# Designing a minibinder against general stress protein CsbD

The target is general stress protein CsbD from Planctomycetia.

Target sequence: MSAHSARLQHALKDLREKWDITKESWADQVARDFEKNHLEPIDHLVRSTIVGMDKLSEALGKIRRQCQEND

Starting binder sequence: MNYVRIPKKSVENSEEFKEQLKSLEKEKNFGVKIHEDGDWVIISFEGYDPKDPKMAEIIKTILKIFKLVAEALQ

The two are predicted to dock like this:
Amino acid sequence: MSAHSARLQHALKDLREKWDITKESWADQVARDFEKNHLEPIDHLVRSTIVGMDKLSEALGKIRRQCQEND
Amino acid sequence: MNYVRIPKKSVENSEEFKEQLKSLEKEKNFGVKIHEDGDWVIISFEGYDPKDPKMAEIIKTILKIFKLVAEALQ
Repeated sequence: MSAHSARLQHALKDLREKWDITKESWADQVARDFEKNHLEPIDHLVRSTIVGMDKLSEALGKIRRQCQEND
Repeated sequence: MNYVRIPKKSVENSEEFKEQLKSLEKEKNFGVKIHEDGDWVIISFEGYDPKDPKMAEIIKTILKIFKLVAEALQ
């Protein structure tokens, strides 16, 4: 997991923690709509981005190892 | 003023990201504005309803996430 992936995971965790606190005092339909319309899709966007970054990091690692072996 | 500046190409590279930017701008109560400046998209947060300072922190955190996503998509 890259340093950038870790930063993005931490920011998502931070968002979820702040939202959990907000929901302690705000639990009406507006709050439920906000979670459904914004937080859930943002969670998906972040997870998709992290998967893409991790796949690229893996591919670059394979290329680096191949270059070293061809010495 | 709280704002983030992200590359326009990062937005162009992901329809999912573009959709979330538009979704956030539609929420009139958040005080979020999005505009273009050359090769950049500027997302500004002008302040928020003083009744809910926790929501201001939520929006700031979402903007931080968008900046990180944009950096990954460059």

All structures and effects on binding here are computed, not measured, and reflect how a structure prediction model judges the interface.

## Binder helix 2 and the loop after it

The first candidate makes the substitutions E16M and S23A, and predicted affinity is essentially unchanged from the starting design, which remains the reference. Binder Glu16 hydrogen-bonds to target His44 and the backbone of Leu45, whereas methionine packs against target His44, Leu45 and Ser48. Binder Ala23 cannot keep serine's hydrogen bond to target His38. The added packing may offset the lost polar contacts.

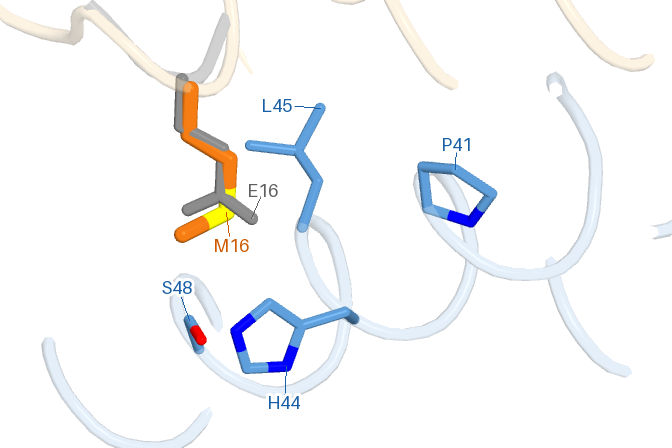
E16M beside target Pro41, His44, Leu45 and Ser48, with the old side chain gray, the new one orange and target residues blue. Each close-up shows one of several predicted models, with close polar atoms joined by dashes; a bond that most other predictions lack is treated as absent in the text.

With E16R, F17L, E27K and V69S together, predicted affinity falls sharply. Binder Arg16 bonds to target Ser48 instead of His44 and Leu45, Leu17 leaves target Leu45, and Lys27 moves from target His38 to Asn37. The small, polar Ser69 only grazes target Leu8 and Leu45, which valine covered. Stripping several contacts from Leu45 at once is a plausible cause.

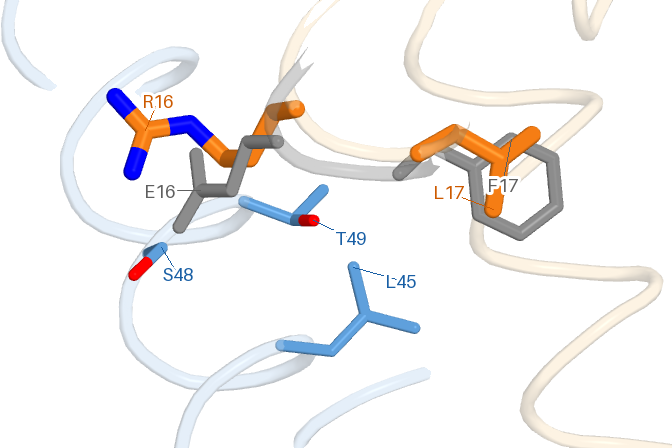
E16R and F17L near target Leu45, Ser48 and Thr49, with the old binder laid onto the new pose.

F30V alone is predicted to strengthen binding, and this candidate becomes the reference. Valine in this binder loop still packs against target Phe34. Nearby, binder Leu24 gains contact with target His38 and binder Glu27 with Phe34, while binder Lys54 bonds to target Ser25. The smaller side chain may let its neighbours settle closer.

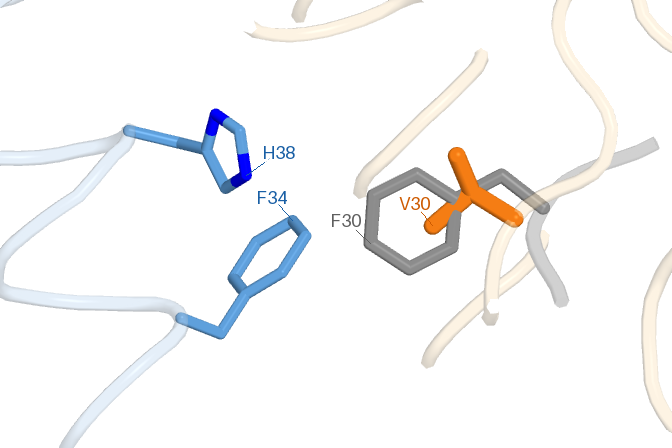
F30V with target Phe34 and His38.

## The surface around target Leu45 and His4

The pair F66I and E71D scores far below the reference. Binder Ile66 keeps the contact with target Ile42, but Asp71, a carbon shorter than glutamate, hardly reaches target His4. Binder Glu16 also comes away from target Leu45, and Ser23 loses its bond to target His38. Either substitution could be behind this wider shift.

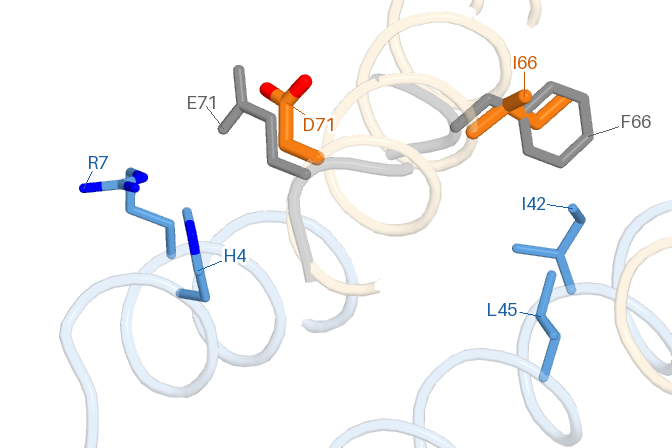
F66I and E71D with target His4, Arg7, Ile42 and Leu45.

On its own, F17L leaves predicted affinity about level. Leucine packs against target Leu45 as phenylalanine did, and binder Phe66 now touches that residue too. An aromatic ring seems unnecessary at binder position 17, but the reference keeps it.

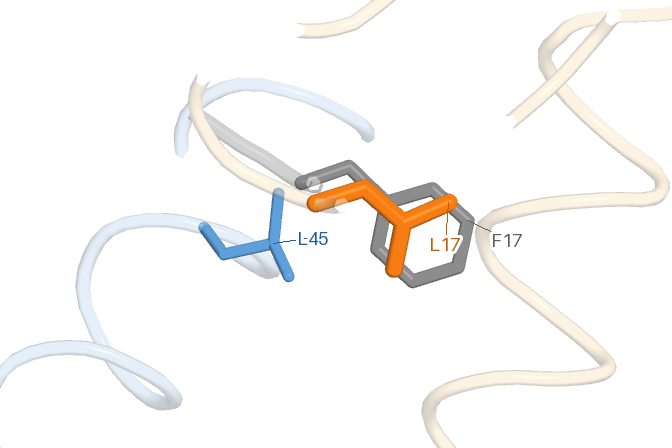
F17L against target Leu45.

Combining F17L, V30F, I34V and P50L also has a neutral predicted effect. Binder Leu17 holds target Leu45, and binder positions 34 and 50 make no lasting target contact. With phenylalanine back at 30, binder Leu24 and Glu27 lose the packing they had gained. The contacts do not explain why this costs nothing here.

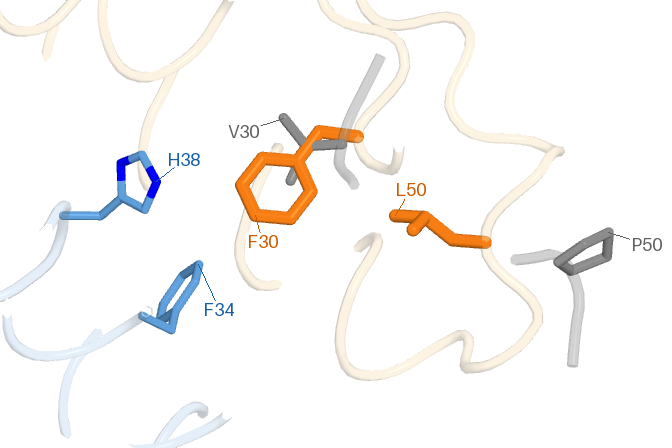
V30F and P50L, with target Phe34 and His38.

Shortening two acidic side chains through E16D and E71D is predicted to weaken binding greatly. Binder Asp16 bonds to target Ser48 in place of His44 and Leu45, and Asp71 again scarcely meets target His4. Binder Ser23 and Glu27 also lose their bonds to target His38. Charge is conserved, which suggests that reach matters at one or both positions.

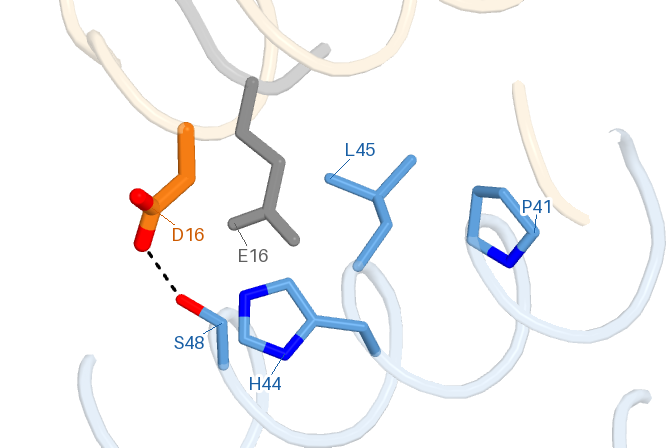
E16D with target Pro41, His44, Leu45 and Ser48.

For E16Q, E27R, I58V and E71L, the predicted effect is strongly negative. Binder Gln16 only brushes the groups that glutamate bonded to, and Arg27 lies against target His38 without a hydrogen bond. The shorter Val58 gives up target Leu15, and Leu71 leaves target His4. With losses all along the interface, no single substitution can be blamed.

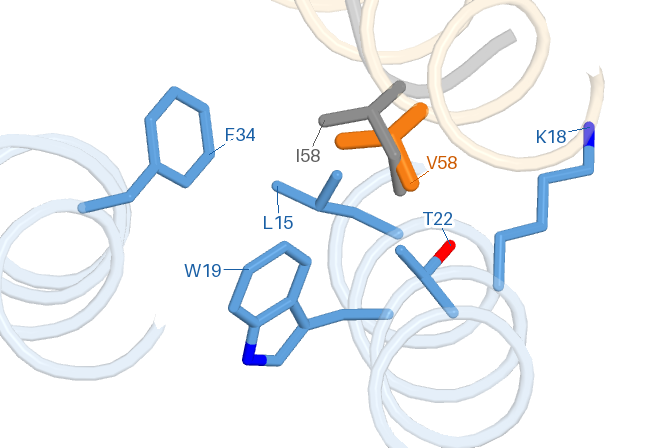
I58V among target Leu15, Lys18, Trp19, Thr22 and Phe34.

## The binder loops near target Trp26 and Phe34

N29R scores about the same as the reference and is not kept. The long arginine packs against target Val30, which asparagine only skimmed, but binder Leu24 slips off target His38. The gain and the loss may cancel.

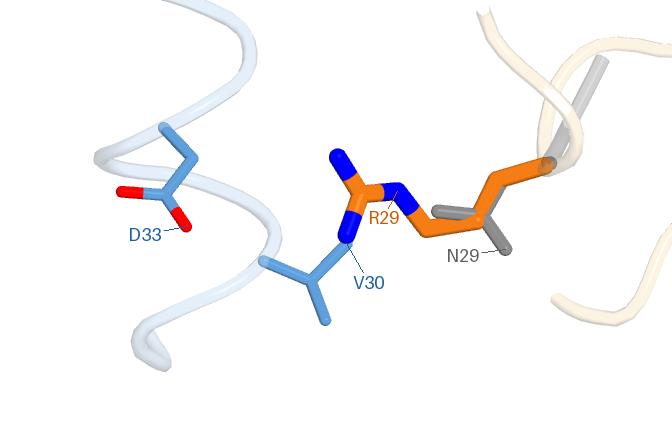
N29R near target Val30 and Asp33.

When K51P and D52H are introduced, predicted affinity rises, and both carry forward. Binder Lys51 had no stable target contact and Asp52 was only at the edge of target Trp26. Now both rings pack against that tryptophan, and His52 also touches target Thr22 and hydrogen-bonds to Ser25. Covering the large aromatic side chain probably helps, and proline may stiffen the loop, though their shares cannot be separated.

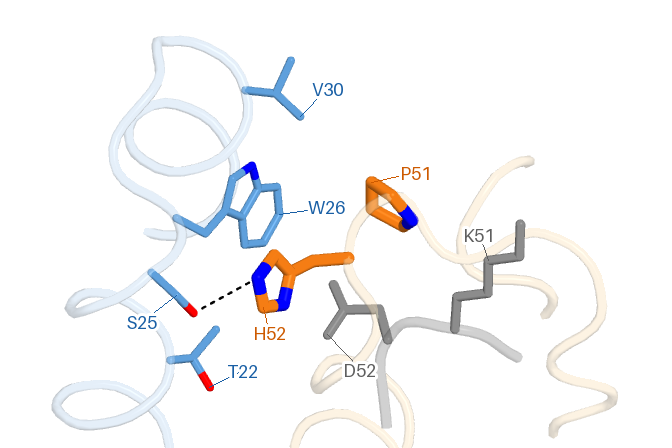
K51P and D52H with target Thr22, Ser25, Trp26 and Val30, the old binder laid onto the new pose.

A candidate with S14N and V30F scores below this new reference. Binder position 14 stays marginal to target Leu45. Phenylalanine at 30 packs more fully against target Phe34 than valine does here, yet binder Ile59 loses that residue and Leu24 loses target His38. The ring may crowd its neighbours, although its earlier return was tolerated and S14N may contribute.

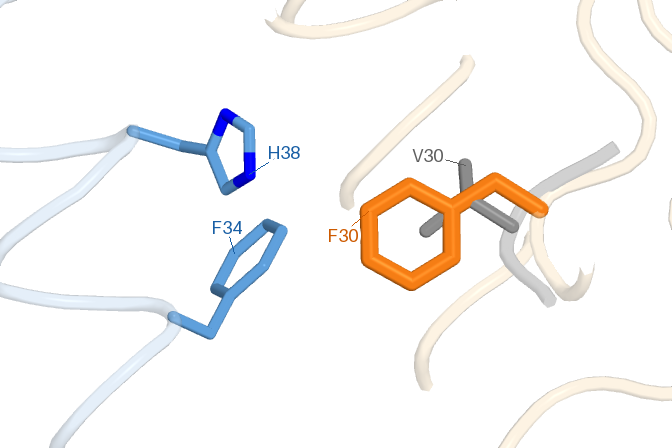
V30F beside target Phe34 and His38.

Pairing F17L with N29R makes no appreciable difference to predicted affinity. Binder Arg29 again reaches target Val30, while Leu17 loosens from target Leu45 and binder Phe66 picks it up. Binder Pro51 also loses target Trp26. Two individually neutral substitutions remain neutral together, and neither is adopted.

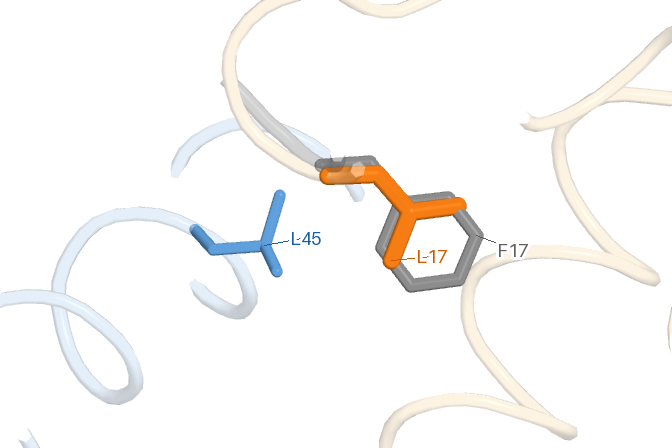
F17L next to target Leu45.

The set E27D, P50L, K54G and M55A is predicted to strengthen binding, and all four enter the reference. Binder Asp27 adds a hydrogen bond to target His38, while Leu50 stays off the target. Gly54 gives up lysine's packing on target Ile21 and Thr22, and Ala55 keeps target Trp26 but not Phe34. Less bulk at the start of helix 3 may let the loops seat better: binder His52 gains a bond to the backbone of target Ser25, and binder Asn29 packs against target Val30.

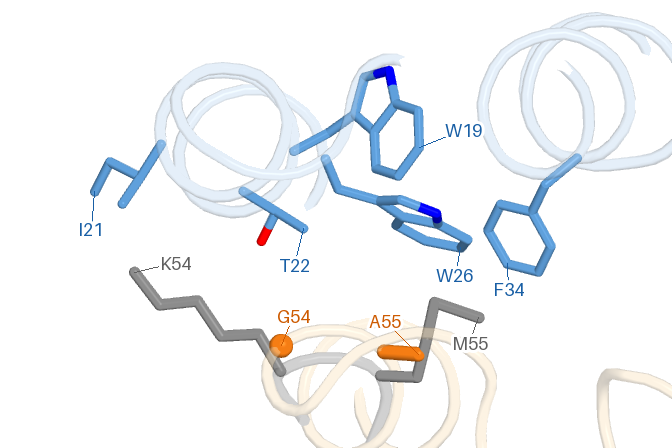
K54G and M55A with target Trp19, Ile21, Thr22, Trp26 and Phe34.

With F17L and G54R, predicted affinity falls. Binder Leu17 keeps target Leu45 and Arg54 reaches target Ile21, but binder His52 loses its backbone bond and packing at target Ser25, and Pro51 leaves target Val30. Since F17L was neutral alone, the likelier cause is a long side chain at 54 displacing the loop.

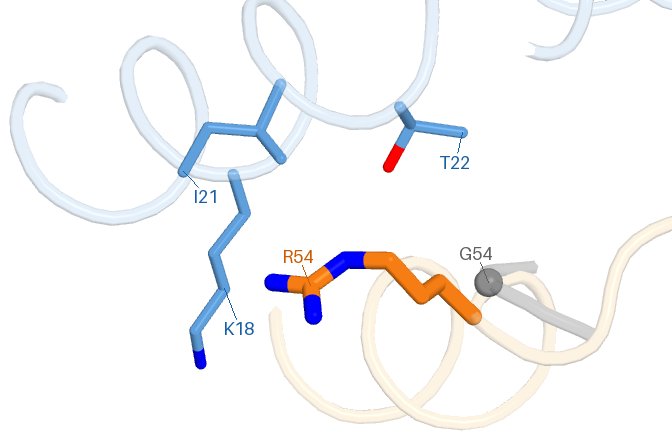
G54R near target Lys18, Ile21 and Thr22.

## The faces of binder helices 2 and 3

F66M scores level with the reference, so phenylalanine stays. The flexible methionine packs against target Leu45 instead of Ile42, and binder Ile62 gains target Phe34. One hydrophobic contact appears to stand in for another.

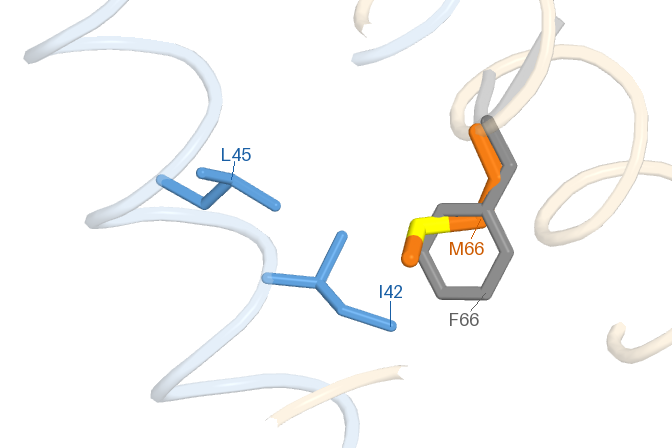
F66M with target Ile42 and Leu45.

The predicted effect of E16Q, F17V, P51L and I65V is negative. Binder Gln16 and Val17 both touch target Leu45, but glutamate's hydrogen bonds are gone. Leu51 retains target Trp26 without Val30, and Val65 retains target Ala11 without Leu15. These modest losses may add up.

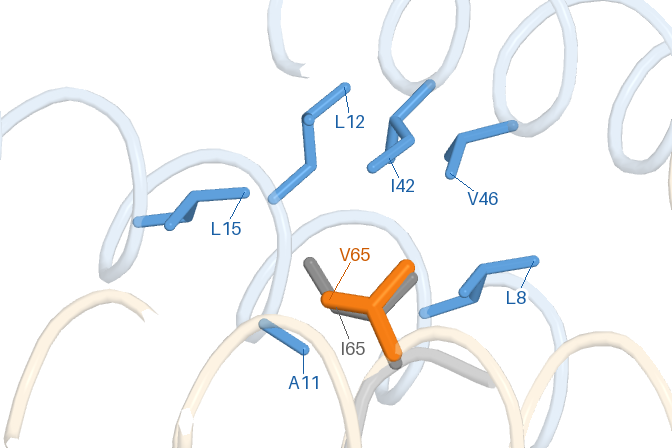
I65V among target Leu8, Ala11, Leu12, Leu15, Ile42 and Val46.

The single substitution L24H is predicted to weaken binding substantially. Histidine still packs against target His38 and even hydrogen-bonds to it, but binder Ser23 loses its own bond there, and binder His52 loses the backbone of target Ser25. As changing Ser23 was tolerated earlier, a better explanation may be that a polar ring fits poorly where leucine supported the binder's packing.

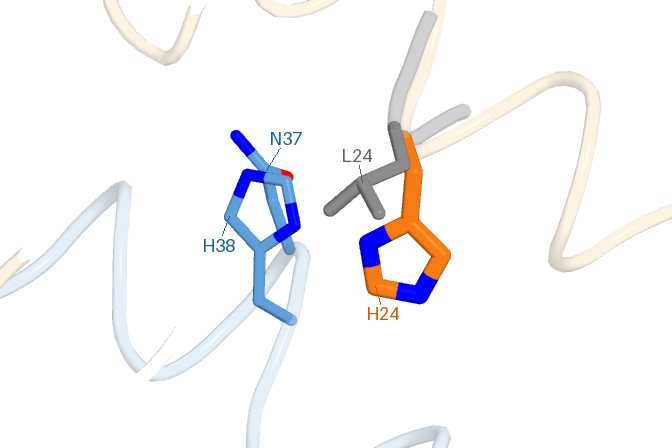
L24H beside target Asn37 and His38.

S23G with E57N leaves predicted affinity much as it was, and the reference stands. Binder Gly23 cannot make serine's bond to target His38, and Asn57 merely packs against target Lys18, where glutamate formed a salt bridge. Both polar contacts look dispensable, perhaps because water competes for them.

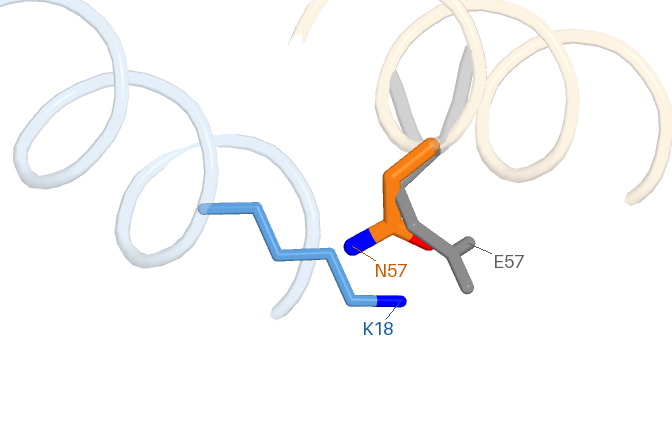
E57N next to target Lys18.

F17H, E57I, L68I and E71R together score below the reference. Binder His17 puts a polar ring against target Leu45, and Ile57 trades the salt bridge to target Lys18 for packing. Ile68 keeps target Arg7 and Leu8 but loses the backbone hydrogen bond to His4, which Arg71 hardly contacts. The looser hold on target His4 is one possible cause.

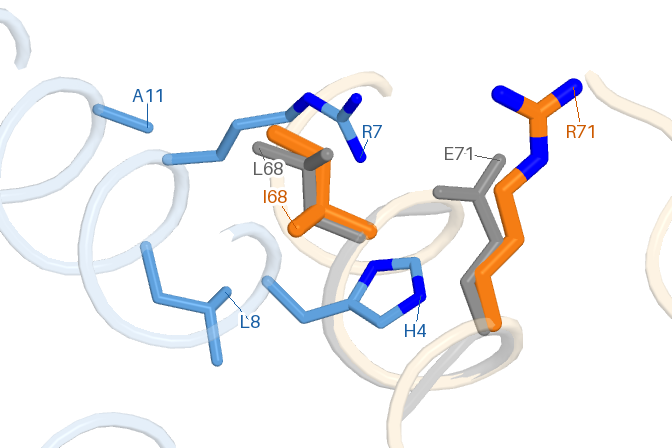
L68I and E71R with target His4, Arg7, Leu8 and Ala11.

## What the predictions favor against CsbD

The best design carries E27D, F30V, P50L, K51P, D52H, K54G and M55A. It scores far above the start, and its interface is predicted with confidence.

Final binder sequence: MNYVRIPKKSVENSEEFKEQLKSLEKDKNVGVKIHEDGDWVIISFEGYDLPHPGAAEIIKTILKIFKLVAEALQ

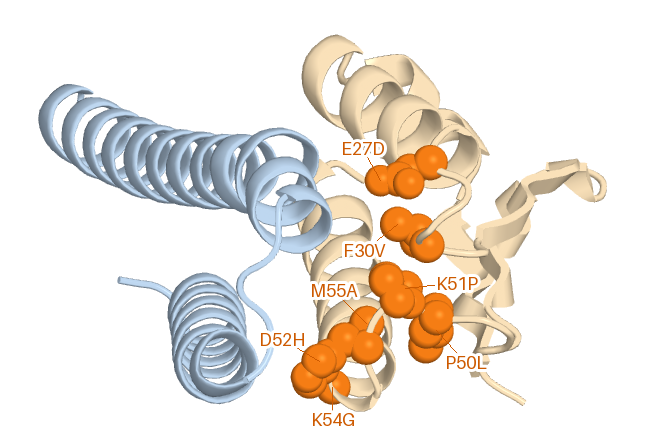
The final complex, with the target pale blue, the binder pale orange and side chains that differ from the start as orange spheres.

The predictions favor a hydrophobic face on binder helix 3. Ile58, Ile59, Ile62, Ile65, Phe66, Leu68, Val69 and Ala72 cover a surface that includes target Leu8, Leu15, Trp19, Phe34, Ile42, Leu45 and Met53. Leucine can serve at binder position 17 and methionine at 66, but candidates that shrink 58, 65 or 69 score lower, always alongside other substitutions.

The predicted gains come from the loops and the start of helix 3. They favor valine at binder position 30 against target Phe34, and proline and histidine at 51 and 52 around target Trp26 and Ser25. Small residues at 54 and 55 are favored as a group with Leu50 and with Asp27, which bonds to target His38.

Binder Glu16, facing target His44 and Leu45, and Glu71, facing target His4, are safest left alone. Every candidate replacing Glu71 scores lower, and only methionine at 16 appears in one that holds level, though neither position is changed in isolation. The binder's polar contacts from Ser23 and Glu57 seem optional. The predictions argue against a long side chain at binder position 54 and, most directly, against histidine in place of Leu24, even though it makes a new hydrogen bond.